The target was a BTB domain-containing protein from Mycena, possibly a single domain of it.

Target sequence: MPIGMHIRLGPRLLHLTCMSLDALYKLSESSLLTLSAPFTPIVSMSTPQISVAQSERFCAPDADITISSSDGVLFKLHRKNLELHSDIFADAANATLPGNDSDITELPERADVLDLLFQYMYRQPQPDLRMVDFDLCARLAEAAEKYLVYSAAPVTKLRLRDSVAEHPLEVLDYAGRHNHNELATEAARLSMGLPVAQAARTLAPEVLTKWVRSDG

Starting minibinder sequence: MEKEDFSKELEEKLEGLKIIFEKDEEDEDAVDVVKMLLDKAMSKESFKKIAEELGEEDIKEKIQKLIEIAEKNGKTKAAEIVKEKLKEYLN

The two are predicted to dock like this:
Amino acid sequence: MPIGMHIRLGPRLLHLTCMSLDALYKLSESSLLTLSAPFTPIVSMSTPQISVAQSERFCAPDADITISSSDGVLFKLHRKNLELHSDIFADAANATLPGNDSDITELPERADVLDLLFQYMYRQPQPDLRMVDFDLCARLAEAAEKYLVYSAAPVTKLRLRDSVAEHPLEVLDYAGRHNHNELATEAARLSMGLPVAQAARTLAPEVLTKWVRSDG
Amino acid sequence: MEKEDFSKELEEKLEGLKIIFEKDEEDEDAVDVVKMLLDKAMSKESFKKIAEELGEEDIKEKIQKLIEIAEKNGKTKAAEIVKEKLKEYLN
């Protein structure tokens, strides 16, 4: 997920192509992160002083849309791919006029989620979600539901079900909010007897109401 | 039901209500859950047994603190439901 050490920027509108050290370096201003004076060779090893973080996976020069994650990583993508795999992006394209190519679309998800989500929209080997921790998988499952990414949603649902014994309330919250009734029933059963305080921390109000009704 | 079971059940439900009131959610989203938890935790039968075990004044104090938490977090409608239940059970 993290592509090694990266410099984080707040959300800013920047016109960057696929990331290179040279391009990022020239956009520097004063930075809280300095990699180096003590042991770095001069000049040719300099890290960018100020940079917009750029996805190394999604930086194609022929991209026609740029998406920024909530933690400021830019993803250079292709509208056709997004529209083919997501009813939400397809509906947004139908509702808008062709925009300025320099417009950046901001999404509330962090880069670790978006990096996985966008892979499901391209012709490539898909990520092995068994290697992804539960929290990231749950956030990915939520994003797949939110954006109606049909190639990702079934896989993330299966991955969450594999963890239902370890995370019954979290799986119940997901399944209840997204009307996965069979999974919600299984998660609810496995959550019986857990403290109300724990359920209140985890479950959305509508799911909590059903849980309280059935737990008594 | 044993006295210990009623007291534990009340404490658990009050902690749950505290968490619901402290969440950054709308007052109306909380109202239905609050009603249901109060009905389970503070039925008239359960309240009488808990009042005998803890003393009526101790129960009032716990519930008043909960009301203060709800009001501090903007849950005014939910707080009114708790106040009404307390009045109902103390009559």

All structures and outcomes here were computed, so each verdict reflects a predicted interface rather than an experiment.

Round 1 introduced V33Y/K40Y into the binder's second helix. Val33 had rested against target Leu208 and Thr209, while Lys40 lay against target Val212 and hydrogen-bonded to its backbone. The variant was predicted to bind far more weakly than the starting design and could not be placed reliably. Two bulky rings may have crowded the target helix.

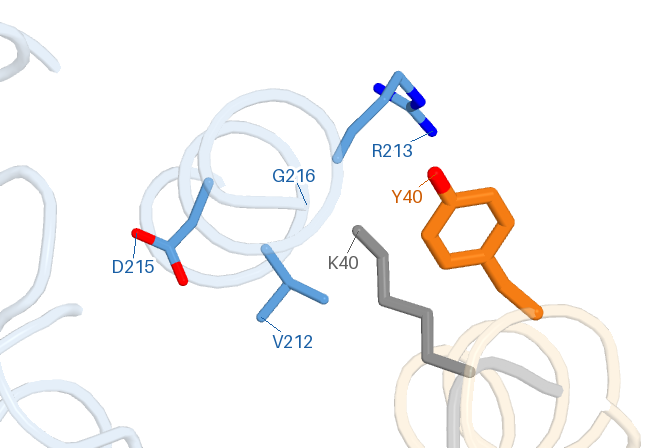
K40Y, overlaid on the earlier pose near target Val212, Arg213 and Asp215, with the old side chain gray, the new one orange and target residues blue. Dashes in these pictures mark polar contacts in a single prediction; only those that persist from model to model count as bonds in the text.

Round 2 combined D29E, at a contact with target Pro205, with K40N at the Val212 contact. It scored below the starting design, and its placement was uncertain. Asparagine may have been too short to make lysine's hydrogen bond, although the longer acid could also have contributed.

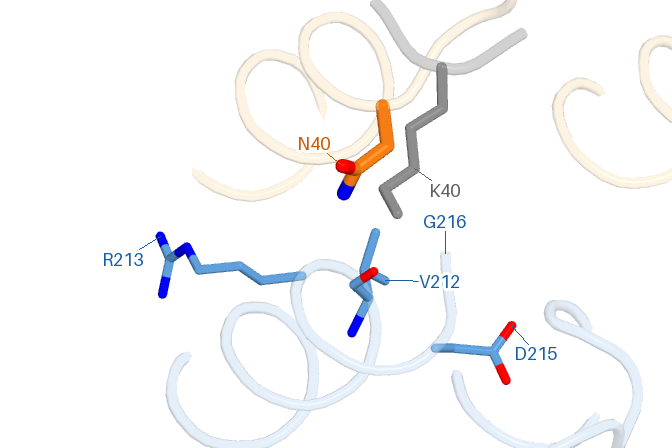
K40N, overlaid on the earlier pose near target Val212, Arg213 and Asp215.

In round 3, G16I/K40F changed Lys40 along with a first-helix glycine that grazed target Val196, Ala197 and Ala200. The pair was expected to hurt, and no dependable pose emerged. Phenylalanine has no side-chain hydrogen-bond donor, and isoleucine may have needed more room than glycine left.

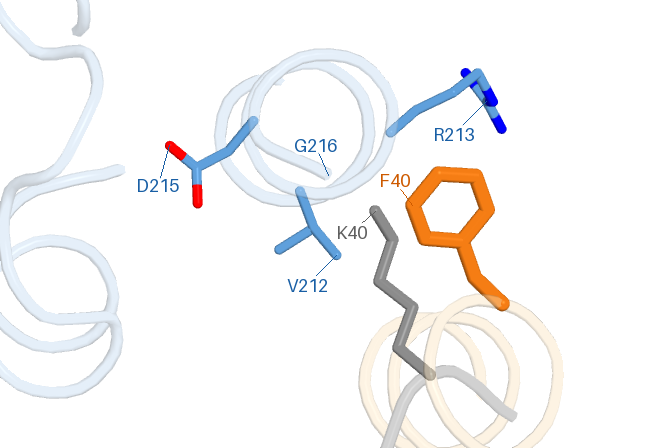
K40F, overlaid on the earlier pose near target Val212, Arg213 and Asp215.

Round 4 tested K13R/I19A. Binder Lys13 had touched target Val196, and Ile19 had covered Ala197, Ala200 and Arg201. The prediction was essentially unchanged, so the starting design was retained. Arg13 made no lasting contact, Ala19 reached only Ala197, and binder Glu12 left Pro195, suggesting that these contacts contributed little.

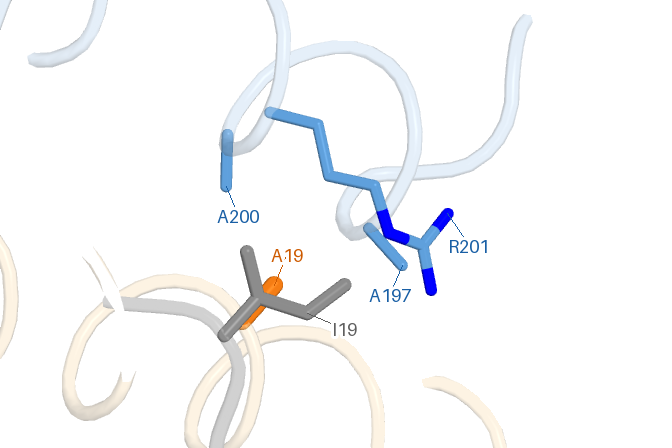
I19A beside target Ala197, Ala200 and Arg201.

Round 5 brought E15H/I20Y, where binder Glu15 had met target Ala197, and Ile20 had met Ala200 and Leu208. The variant came out behind in the prediction, without a trustworthy pose. Tyrosine may have fitted the small nonpolar patch poorly, but its effect could not be separated from histidine's.

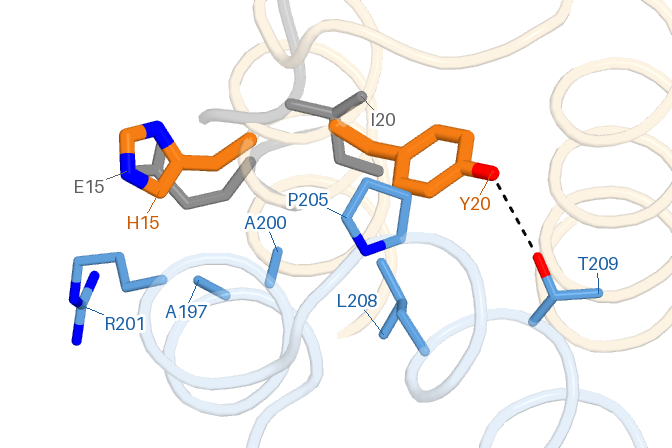
E15H/I20Y near target Ala197, Ala200 and Leu208.

The substitutions in round 6 were K23L/L37F. Lys23, in a binder loop, had hydrogen-bonded to the backbone of target Ala200 and Leu203, and Leu37 had nestled against Val196 and Val212. The modelled interface deteriorated and the pose became uncertain. Leucine could not supply those hydrogen bonds, and phenylalanine may have been too large beside the valines.

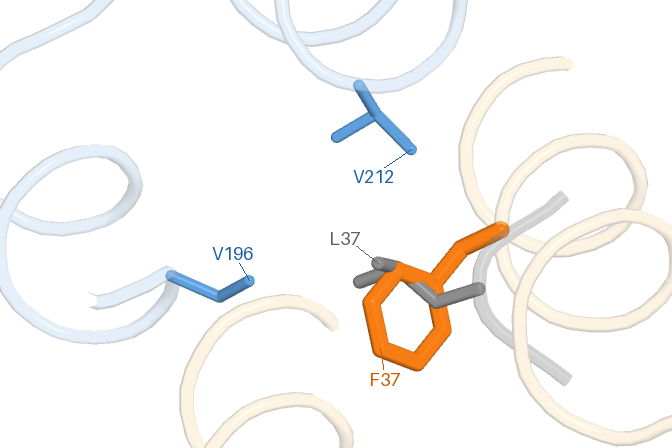
L37F, overlaid on the earlier pose near target Val196 and Val212.

Round 7 applied E15G/G16R to the binder residues facing target Ala197 and its neighbours. Weaker binding was predicted, with no reliable placement. Glycine at 15 may have loosened the helix, while arginine, like isoleucine earlier, may have overfilled position 16.

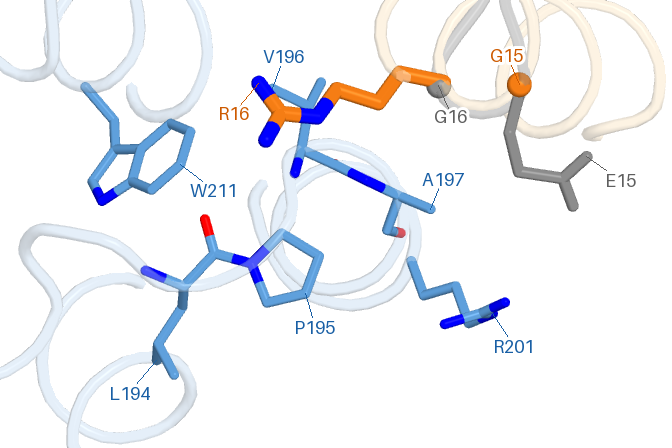
E15G/G16R, overlaid on the earlier pose near target Val196, Ala197 and Arg201.

In round 8, I19V/K23S shortened two binder side chains flanking target Ala200. This scored below the starting design and left the pose unresolved. Because alanine had been tolerated at 19, the likelier cause was serine's inability to reach the backbone groups that Lys23 had engaged.

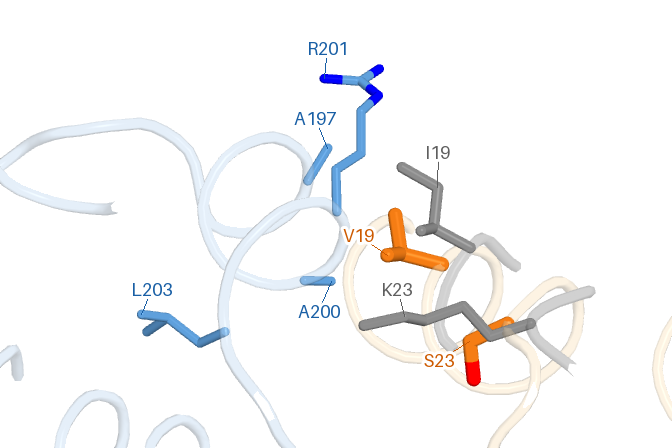
I19V/K23S, overlaid on the earlier pose near target Ala200, Arg201 and Leu203.

Round 9 tested E12D/A41L. Binder Glu12 had touched only target Pro195, and Ala41 had no lasting target contact. The variant was predicted to bind far more tightly and became the best design so far. Asp12 lay against Pro195 and Val196 and hydrogen-bonded to the backbone of Val196 and Ala197, while binder Lys23 gained contact with Arg201. The shorter acid probably capped the target helix, accepting hydrogen bonds from the free amides of its first turn. Leu41 remained off the interface, though an indirect contribution was possible.

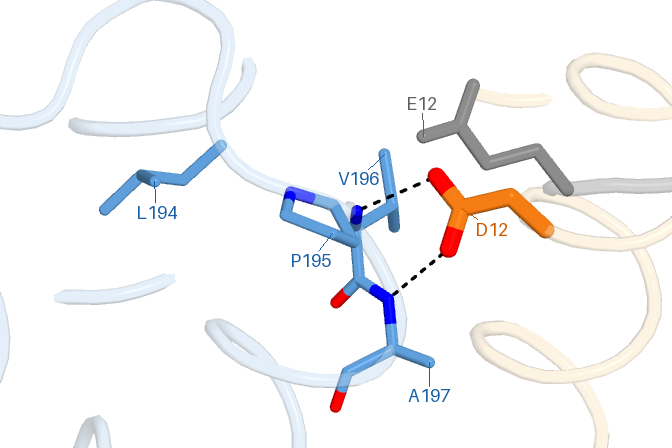
E12D beside target Pro195, Val196 and Ala197.

Round 10 added I19W/D32E to this design, changing the isoleucine over target Ala197, Ala200 and Arg201 and an aspartate that brushed Thr209. It scored about level and was not carried forward. Trp19 covered the same three residues, and Glu32 only skimmed Thr209 and Arg213. Elsewhere, binder Asp29 approached the like-charged target Glu206. Position 19 appeared indifferent to size.

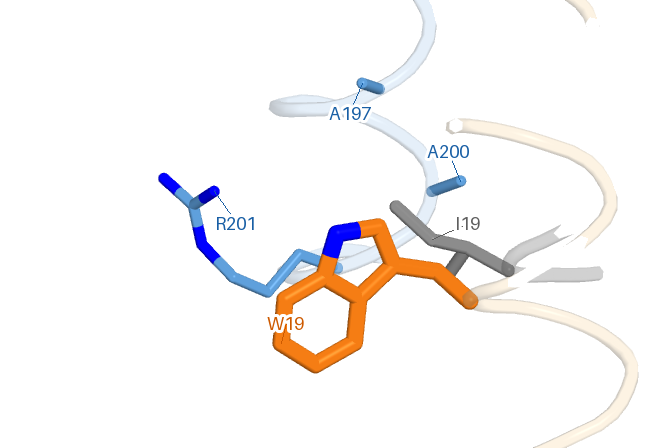
I19W beside target Ala197, Ala200 and Arg201.

In round 11, E15F/I20V altered the binder's contacts with target Ala197 and Leu208, respectively. The pair fell far behind the best design so far in the prediction. Phe15 still met Ala197, but Val20 scarcely reached Ala200 or Leu208, and binder Leu37 lost Val196. Looser nonpolar packing was a plausible cause, although both losing substitutions at 20 had come with a change at 15.

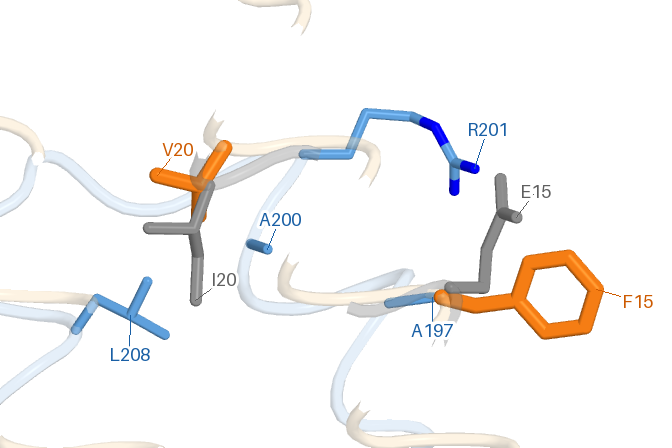
E15F/I20V near target Ala197, Ala200 and Leu208.

Round 12 introduced D12L/D32R, replacing the binder aspartate bonded to target Val196 and Ala197 and the one brushing Thr209. The modelled interface deteriorated sharply. Leu12 made no lasting contact, Arg32 remained marginal, and binder Lys23 lost its packing against Arg201. A new salt bridge between binder Glu15 and target Arg201 did not compensate. Loss of the helix cap was the likeliest explanation.

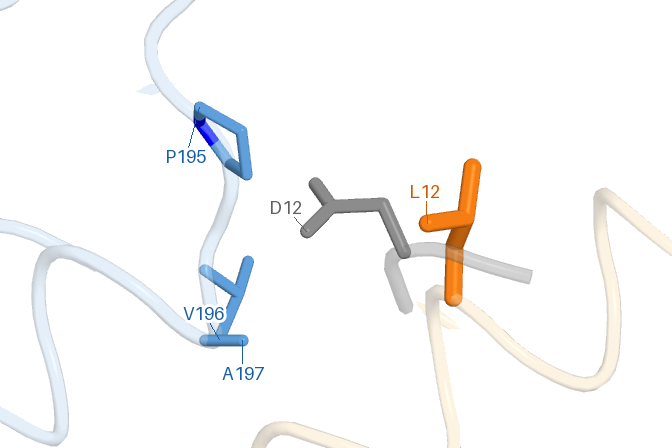
D12L near target Pro195, Val196 and Ala197.

Round 13 tested K23E/K40I. Binder Lys23 had bonded to the backbone of target Ala200 and Leu203, while Lys40 by then bonded to that of Asp215 and lay against Val212. Far weaker binding was predicted. Glu23 lost steady contact, Ile40 only grazed Val212, and binder Asp29 approached target Glu206. Neither replacement could donate hydrogen bonds to backbone carbonyls, which probably explained much of the loss.

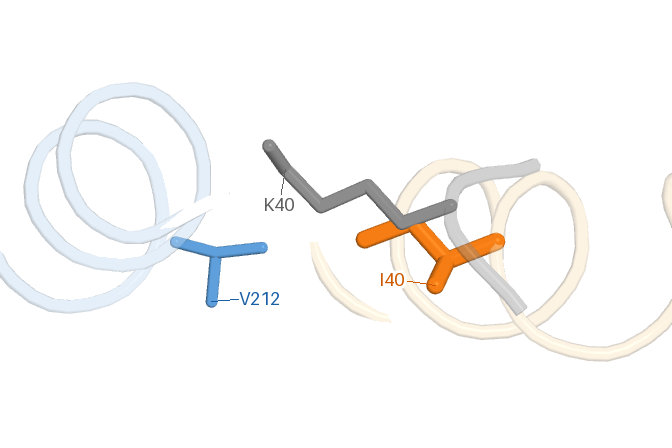
K40I near target Val212, with the old binder overlaid on the new pose.

Round 14 made M36I/M42L in the binder's second helix. Met36 had lain against target Val212 and Arg213, whereas Met42 had no lasting target contact. The variant came out ahead in the prediction and became the best design so far. Ile36 kept both partners and Leu42 stayed off the interface; binder Ile20 regained Ala200, and Lys40 lost its packing on Val212. These shifts did not clearly explain the gain, though the less flexible isoleucine may have seated better.

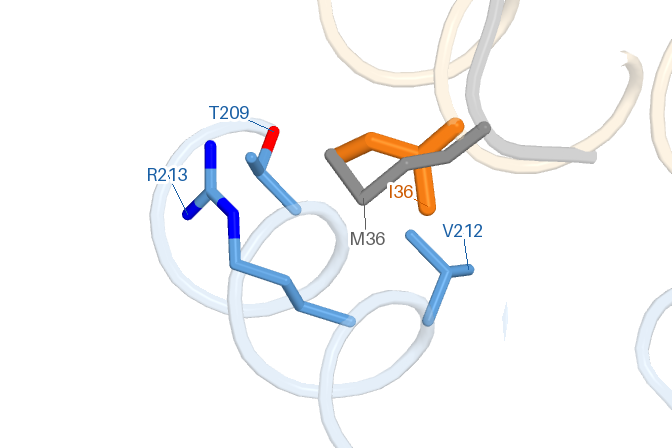
M36I beside target Thr209, Val212 and Arg213.

In round 15, D12E/I36M restored the original binder residues at the helix cap and at the contact with target Val212 and Arg213. It scored far below the best design so far. Glu12 touched only Pro195, without the backbone hydrogen bonds. Met36 added Thr209, but binder Val33 lost Val212. Glutamate retained the charge, so the cap probably depended on aspartate's length, and Leu41 and Leu42 were evidently insufficient by themselves.

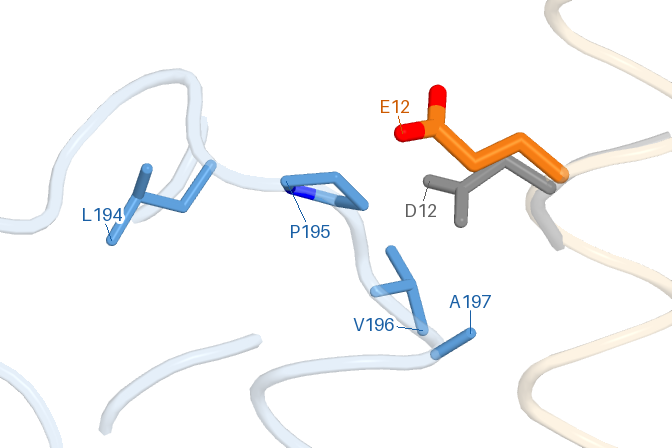
D12E near target Pro195, Val196 and Ala197.

Round 16 introduced S7L/D24F at two binder positions without lasting target contacts. The prediction hardly moved, and the pair was not adopted. Leu7 stayed away from the target. Phe24 settled against Pro205 and Leu208, but binder Glu25 and Val33 lost those respective partners, so the ring may merely have exchanged one set of contacts for another.

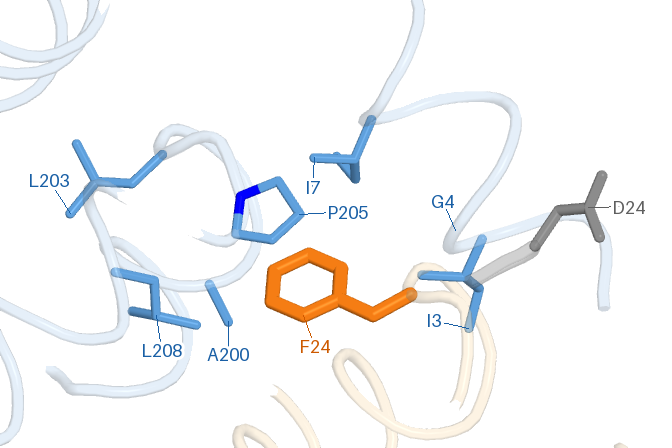
D24F near target Pro205 and Leu208, with the old binder overlaid on the new pose.

The best design overall came from round 14 and carried E12D/M36I/A41L/M42L. It had a confidently modelled interface and was predicted to bind far more tightly than the starting design.

Final sequence: MEKEDFSKELEDKLEGLKIIFEKDEEDEDAVDVVKILLDKLLSKESFKKIAEELGEEDIKEKIQKLIEIAEKNGKTKAAEIVKEKLKEYLN

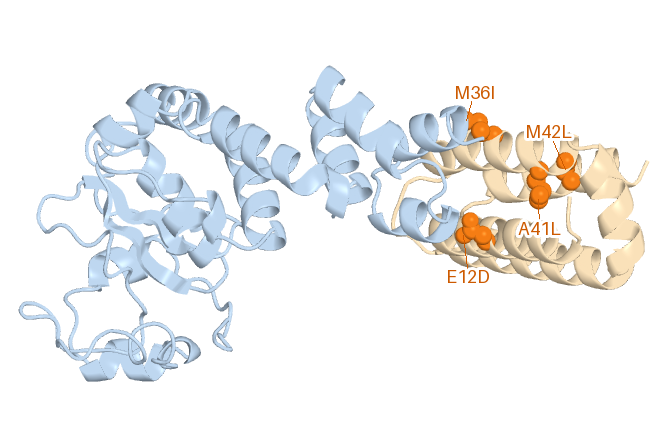
The final complex, with the target pale blue, the binder pale orange and side chains differing from the start shown as orange spheres.

Since substitutions always came in pairs, preferences at single positions remained inferences. The predictions favored a binder that paired polar side chains with the target's exposed backbone. The strongest case was aspartate at binder position 12, capping target Val196 and Ala197, where neither glutamate nor leucine made those bonds. Long, positively charged donors were favored at 23, facing target Ala200 and Leu203, and at 40, which finally bonded to the backbone of Arg213 and Asp215; every variant replacing either lysine fared worse.

Between these anchors, the predictions favored medium-sized aliphatic side chains, binder Ile20, Val33, Ile36 and Leu37, against target Val196, Ala200, Leu208 and Val212. They argued against aromatic rings at 20, 33 and 37, shrinking Ile20, enlarging Gly16 and, less clearly, replacing Glu15. Binder position 19 accepted both small and large side chains, and added bulk at 19 or 24 brought no predicted benefit.